# A minibinder for a Woesearchaeota DUF192 protein

The target is a DUF192 domain-containing protein from a Candidatus Woesearchaeota archaeon.

Target sequence: MAMKNITRKSKLAECAVMCTSPLQKARGLIFRRRIKDEAYLFIFEKEAYVPLHMLFVFFPIDVLYLDGRKKVVEMKECFAPFAFYQPQKKARYVIELPAGTVKISRTRIGDAISF

Starting binder: SLEELIKIAKELLKIAIEKAVEELKKAKEKGKDDVPFYVGTYVEDEDGNPLYAEAYLVKLKNGEITVQKAGKYKVENGKIVVVEKPEKIPRVIR

The two are predicted to dock like this:
């Protein structure tokens, strides 16, 4: 299923990999090849501060944090290998995208995302 | 060998848990709460099929940092098999 930025009328990814289980959330992108046309979508039951790590992820990514209405509340562009990121805002959904996707899609805070 | 790869994967998981705890201590110092941090490790065969996985949830809630096993899974005959169920009682970190 394609992931789109409704506000900008742009595409974020051709398909989404759904990460709903604890194993899927813990694995994420660890030891994977660079993602190209996929998004990794993490779904939480309640809004939470969701920190991320890039331990054993060997390529940069873009990250979107969404509230319960699928609106972008925070972004981390070009999140580097082996780095940690602690978000400033709670999110219900976290989306990991190929690096550069936020710029190409013109995604901004407040945009509505469909998936 | 598979046993050696799993041993290495468990060492990497130990490091990830320690780093997650460190990050949650920082979040706590900044006054944050409701911080779930999933960490895990993963072993695959040459074709990318999962052979072993282990996940933990490191969580900051109500000012308390806890670590709990979120599950241990492997793939047998193309299906995910639960090897160990998630712990229901978290372990508190001092």
């Amino acid at each position: 299923m394609a992931m789109k930025n409704i506000t900008r009328k742009s595409k974020l990814a051709e398909c989404a990999v759904m990460c709903t289980s604890p194993l899927q959330k813990a694995r994420g992108l660890i030891f994977r090849r660079r993602i190209k046309d996929e998004a990794y979508l993490f779904i939480f039951e309640k809004e939470a501060y969701v920190p991320l790590h890039m331990l054993f992820v060997f390529f940069p990514i873009d990250v979107l944090y969404l509230d319960g209405r699928k609106k972008v509340v925070e972004m981390k562009e070009c999140f580097a290998p082996f780095a940690f990121y602690q978000p400033q805002k709670k999110a219900r959904y976290v989306i990991e995208l190929p690096a550069g996707t936020v710029k190409i899609s013109r995604t901004r805070i407040g945009d509505a995302i469909s998936f | 060998s598979l046993e050696e790869l799993i041993k290495i994967a468990k060492e990497l998981l130990k490091i990830a848990i320690e780093k997650a705890v460190e990050e949650l201590k920082k979040a706590k110092e900044k006054g944050k709460d409701d911080v779930p941090f999933y960490v895990g490790t993963y072993v695959e065969d040459e074709d990318g099929n999962p052979l072993y996985a282990e996940a933990y949830l490191v969580k900051l809630k109500n000012g308390e940092i806890t670590v709990q096993k979120a599950g241990k899974y492997k793939v047998e005959n193309g299906k995910i098999v639960v090897v160990e169920k998630p712990e229901k009682i978290p372990r508190v970190i001092r």

All structures and outcomes here are computed rather than measured, and real binding may differ.

## The binder's first strand, helix and connecting loop

Step 1 puts glycine in place of Phe37, in the binder's first strand. The model cannot place the starting design reliably on the target, so Phe37 has no known partners. The variant ranks lower and is no better placed. Glycine's flexibility suits strands poorly, which may contribute.

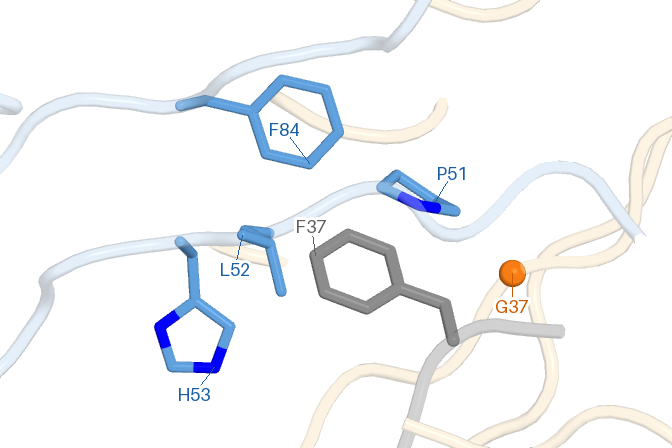
Glycine in place of binder Phe37 near target Pro51, Leu52, His53 and Phe84, with the old side chain gray, the new one orange and target residues blue. The close-ups each come from a single predicted structure, whose polar contacts are dashed; the discussion ignores those that don't recur across predictions.

Step 2 tries valine in place of Leu24 in the binder's helix and asparagine in place of Lys32 in the following loop. The pair is predicted to be harmful. The pose remains uncertain, leaving no contacts to explain why.

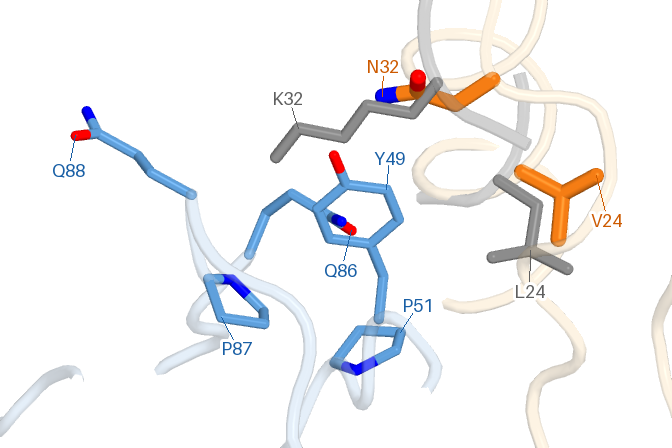
Valine in place of binder Leu24 and asparagine in place of Lys32, with target Tyr49, Pro51, Gln86, Pro87 and Gln88.

Step 3 combines isoleucine in place of helix residue Leu24 with lysine in place of Asp34 and tryptophan in place of Phe37, both in the first strand. By the model, this design is less likely to bind. Its placement is unresolved, and the effects of the charge reversal, the larger ring and the helix mutation cannot be separated.

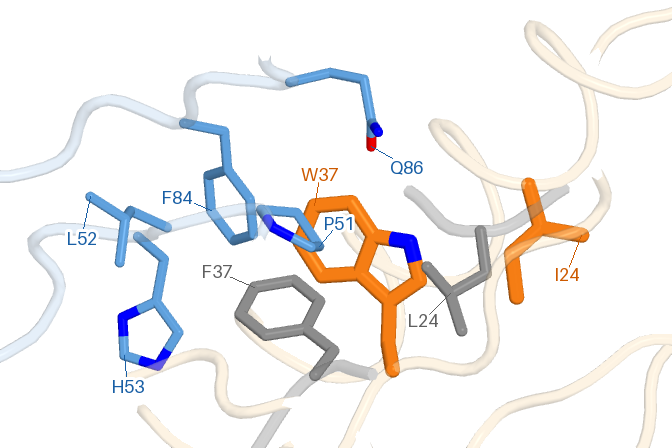
Tryptophan in place of binder Phe37 and isoleucine in place of Leu24, with target Pro51, Leu52, His53, Phe84 and Gln86.

Step 4 rewrites the first strand with tyrosine in place of Pro36, serine in place of Tyr38 and tyrosine in place of Glu44. Together they are expected to hurt. No dependable pose emerges to show which is responsible.

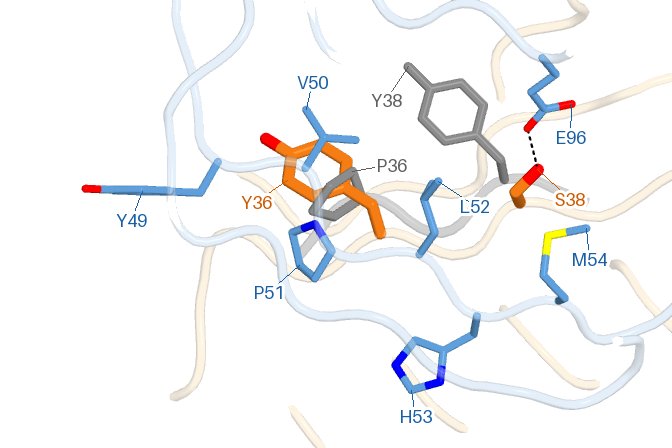
Serine in place of binder Tyr38 and tyrosine in place of Pro36 near target Tyr49 through Met54, with the old binder overlaid on the new pose.

Step 5 places tyrosine at Gly40, in the same strand. It ranks lower, again without a settled pose. There may be no room for a large ring here, though no contacts confirm this.

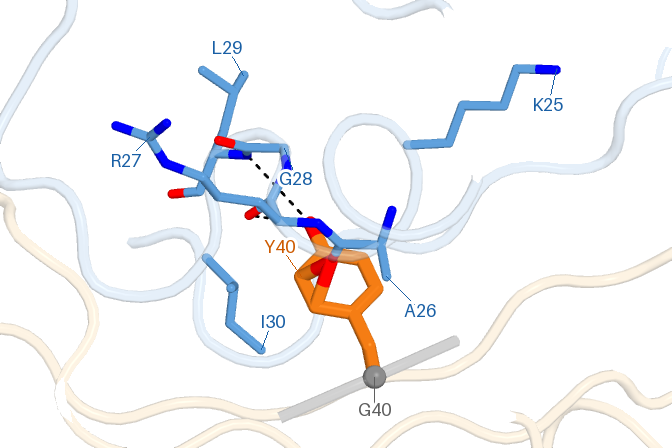
Tyrosine in place of binder Gly40, with target Lys25 through Ile30.

Step 6 uses glutamate in place of the binder's loop residue Asp33, lengthening the side chain while keeping its charge. The mutation is predicted to be harmful, and the pose is too uncertain to suggest a cause.

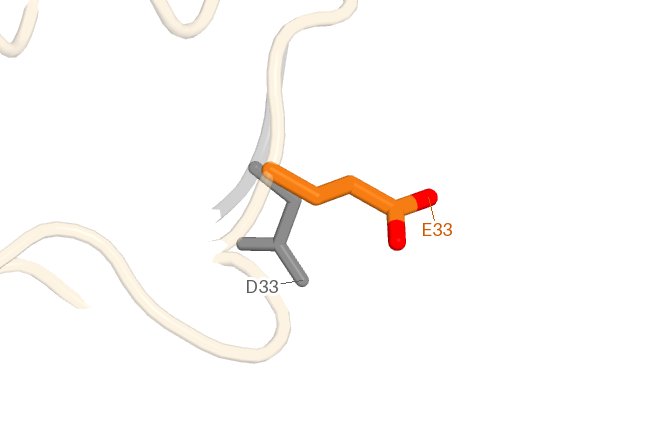
Glutamate in place of binder Asp33, with the old binder overlaid on the new pose and no target residue close enough to draw.

Step 7 has valine in place of Asp34 in the first strand. The model finds binding less likely and still cannot position the binder. Valine generally suits strands, but that is apparently not enough here.

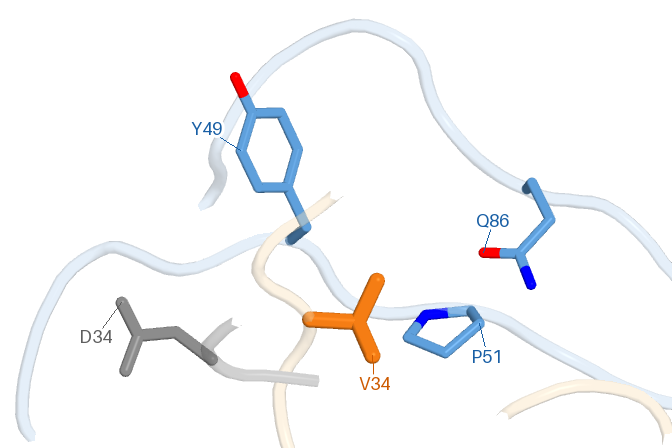
Valine in place of binder Asp34 near target Tyr49, Pro51 and Gln86, with the old binder overlaid on the new pose.

## The binder's helix and sheet

Step 8 introduces leucine in place of Ala27 in the helix and phenylalanine in place of Glu54 in the second strand. The added hydrophobic bulk is expected to hurt, with no reliable contacts to account for it. The starting design is still the current lead.

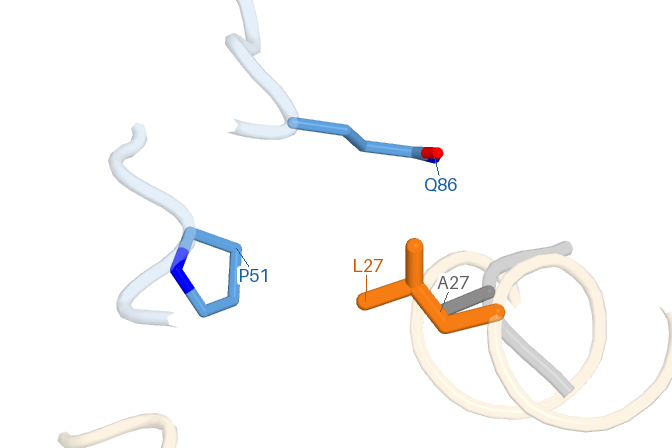
Leucine in place of binder Ala27, with target Pro51 and Gln86.

Step 9 puts leucine in place of Pro36 in the first strand and asparagine in place of Lys88 in a loop, neither of which has known partners. The design is far more likely to bind, by the model, and becomes the current lead. It now has a credible pose, in which Leu36 rests against target Phe44 and Ala48 and forms a backbone-to-backbone hydrogen bond with target Tyr49. Asn88 makes no lasting contact.

Proline lacks a backbone NH and disrupts strand pairing, so leucine plausibly frees the strand to bond with the target while adding hydrophobic packing. The mutations are not tested separately, however. Removing proline is also no guarantee, as step 4 shows with tyrosine here alongside other mutations.

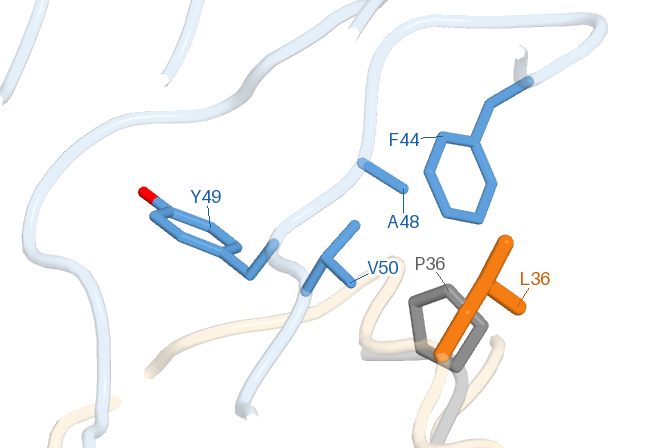
Leucine in place of binder Pro36, with target Phe44, Ala48, Tyr49 and Val50.

Step 10 brings leucine in place of helix residue Ala16, which only grazes target Leu55. It also puts lysine in place of Gln68 and glutamate in place of Lys72, third-strand residues with no steady hold on the target. The result ranks higher, and all three carry forward. Leu16 reaches target His53 and Leu55, while the other two stay out of contact. A longer nonpolar side chain bridging a gap is the likeliest explanation, although indirect effects of the charge changes remain possible.

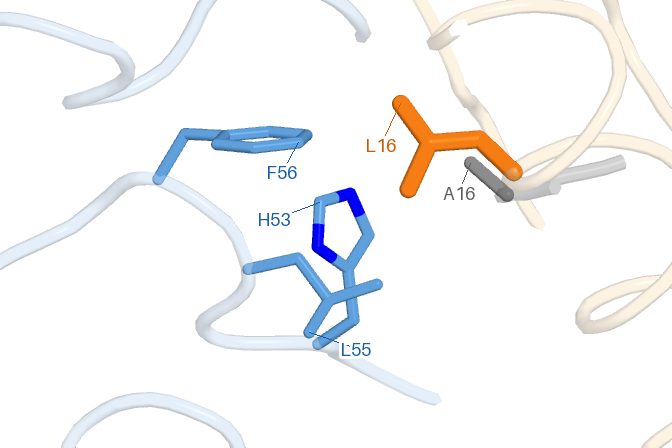
Leucine in place of binder Ala16, with target His53, Leu55 and Phe56.

Step 11 tests leucine in place of Tyr73, a third-strand residue lying against target Leu23. The variant is predicted to bind more tightly and takes over as the current lead. Leu73 only brushes target Leu23, and the pose shifts. Reduced contact does not itself explain a gain, but losing the bulky ring may let the binder settle better elsewhere.

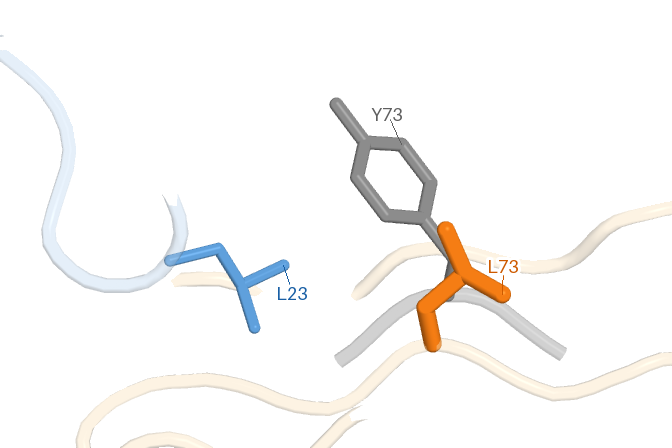
Leucine in place of binder Tyr73, beside target Leu23.

## Around target Pro51 and Phe84

Step 12 puts glutamine in place of binder Phe37, whose ring lies against target Pro51, Leu52, His53 and Phe84. With it come glutamate in place of Ile89 and valine in place of Ile93, loop residues with no regular target partner. The set is predicted to be harmless but no improvement, and is not kept.

Gln37 retains only Pro51, and the loop positions stay free. Elsewhere, binder Leu16 picks up target Phe56 and binder Glu84 loses target Pro22. The new packing may offset some of the loss. In this combination, at least, the ring at position 37 is dispensable.

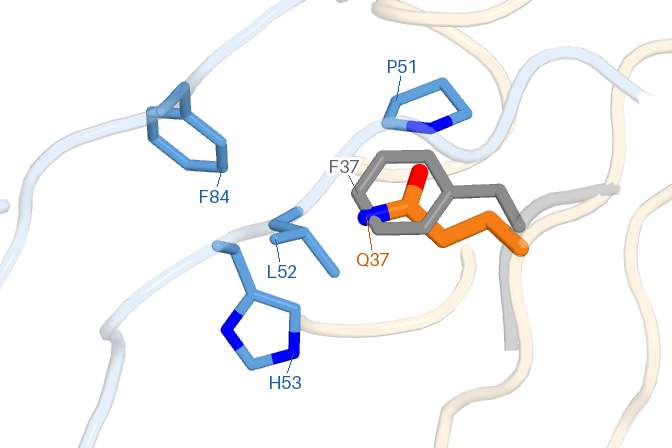
Glutamine in place of binder Phe37, with target Pro51, Leu52, His53 and Phe84.

Step 13 pairs leucine in place of binder Glu23 with glutamate in place of the noncontacting Ile89. From the helix, Glu23 touches target Phe84 and hydrogen bonds to the side chain and backbone of target Gln86. The pair is expected to help, and both mutations join the current lead.

Binder Leu23 gives up the hydrogen bonds but nestles against target Pro51, Phe84 and Gln86. Glu89 stays off the target, and binder Glu84 again loses Pro22. Leucine probably suits the proline and phenylalanine rings better than a charged group that is costly to bury, though its effect is not isolated.

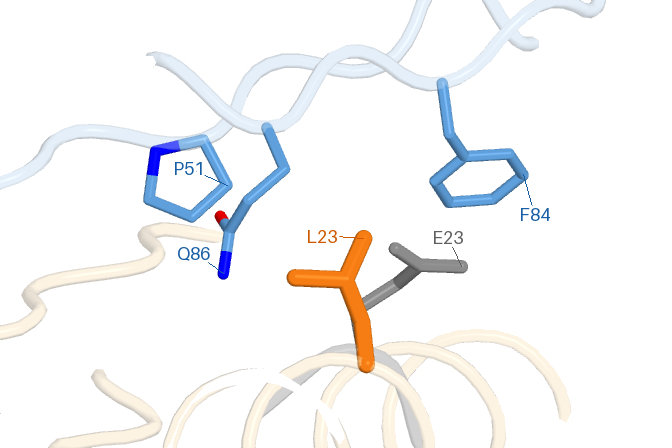
Leucine in place of binder Glu23, with target Pro51, Phe84 and Gln86.

Step 14 tries lysine in place of binder Phe37, still seated on target Pro51, Leu52, His53 and Phe84, and valine in place of Ala70, which meets target Pro22 from the third strand. Predicted binding is much weaker, so neither is kept.

Lys37 touches only His53. Val70 keeps Pro22, but binder Ala55 loses it, and binder Leu16 parts from target His53 and Phe84. Since glutamine is tolerated at position 37 in step 12, loss of the ring alone seems an insufficient reason. A positive charge on this largely nonpolar patch, or valine pushing the sheet away from Pro22, could be responsible.

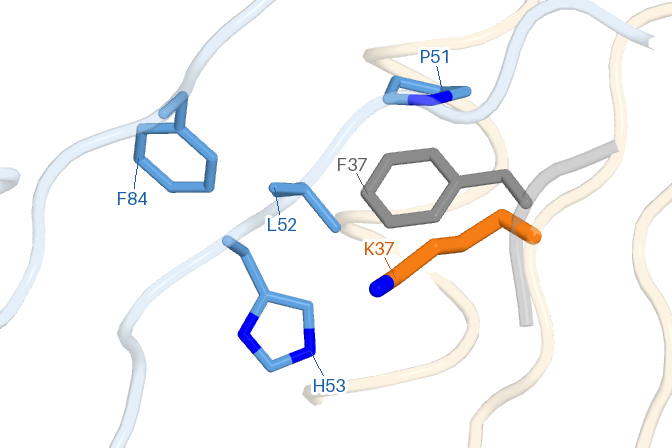
Lysine in place of binder Phe37, with target Pro51, Leu52, His53 and Phe84.

## The binder's helix and first strand against the target

Step 15 puts alanine in place of binder Leu16, which now lies on target His53 and Phe84. It adds isoleucine in place of Leu36, the partner of target Phe44, Ala48 and Tyr49, and valine in place of the noncontacting Glu89. This design ranks far lower and is dropped.

Ala16 merely skims target Leu55. Ile36 preserves the Tyr49 backbone bond and the Ala48 contact but misses Phe44. Val89 gains target Pro22, and binder Glu84 hydrogen bonds to target Ser21 and the backbone of target Leu23. These additions apparently cannot replace the leucines' packing, though the cost of each mutation is unknown.

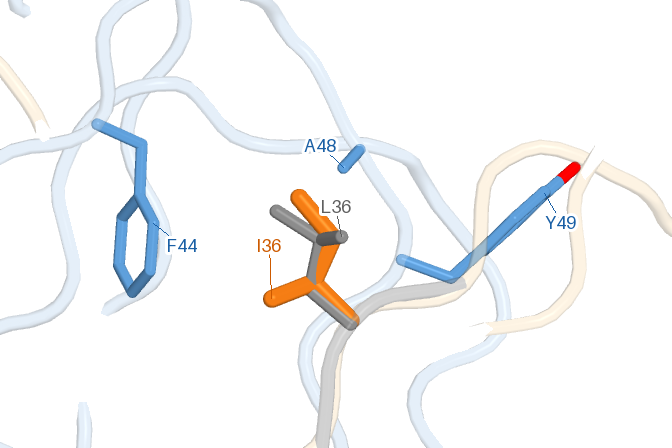
Isoleucine in place of binder Leu36, with target Phe44, Ala48 and Tyr49.

Step 16 has alanine in place of binder Asp33, leucine in place of Tyr38 and asparagine in place of Glu44. Asp33 is only marginally in touch with target Tyr49 and Lys90, Tyr38 leans on target Pro22, Lys25 and Phe44, and Glu44 forms a salt bridge with target Arg27. By the model, binding becomes far less likely, and the current lead stands.

The variant no longer has a trustworthy pose. Losing both the aromatic packing and the charge pair is a plausible cause. The same two positions are mutated in step 4, but neither step separates them.

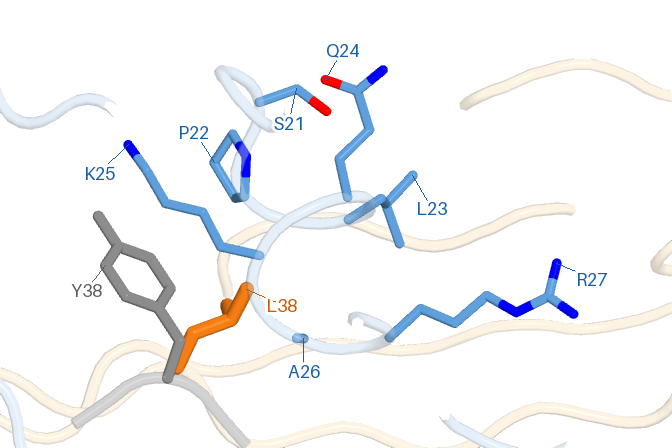
Leucine in place of binder Tyr38 near target Ser21 through Arg27, with the variant overlaid on the earlier design's pose.

Step 17 puts arginine in place of binder Lys19, a helix residue resting on target Phe84. The ranking is about the same, and lysine stays. Arg19 makes the same contact, suggesting that either long, basic side chain can cover the ring.

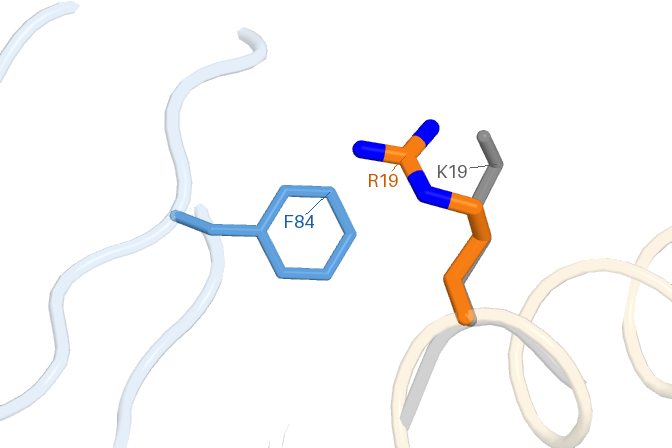
Arginine in place of binder Lys19, beside target Phe84.

## What the target wants from a binder

The best design is the one from step 13, which ranks far above the start and has a confidently predicted interface. It carries leucine at positions 16, 23, 36 and 73, along with Lys68, Glu72, Asn88 and Glu89.

Final binder: SLEELIKIAKELLKILIEKAVELLKKAKEKGKDDVLFYVGTYVEDEDGNPLYAEAYLVKLKNGEITVKKAGELKVENGKIVVVEKPENEPRVIR

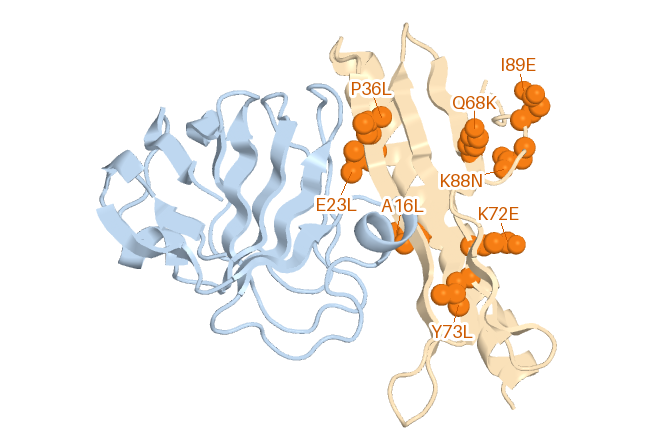
The final complex, with the target pale blue, the binder pale orange and side chains that differ from the start as orange spheres.

The predictions favor a binder strand that pairs with the backbone of target Tyr49, here through Asp34 and Leu36. Leucine at position 36 also reaches target Phe44 and Ala48, while binder Val35 covers target Tyr49 and Pro51.

They also favor hydrophobic cover for target Pro51, His53 and Phe84, supplied by binder Leu16, Leu23 and Phe37. Glutamine can be tolerated at position 37, and lysine or arginine serves at 19. Near target Pro22 and Leu23, the preferred design has small alanines at 55 and 70, and leucine rather than tyrosine at 73.

Binder Tyr38 packs against target Pro22, Lys25 and Phe44. Polar contacts complete the modelled interface: binder Tyr42 and Glu44 engage target Arg27, Asp34 forms a salt bridge with target Lys90, and Lys32 hydrogen bonds to the backbone of target Pro87. None of these is tested alone in the final pose.

The predictions argue against proline or isoleucine at binder position 36, alanine at 16, lysine at 37 combined with valine at 70, and giving up Tyr38 and Glu44 together. These cautions come from grouped mutations, so each is less certain for any single residue.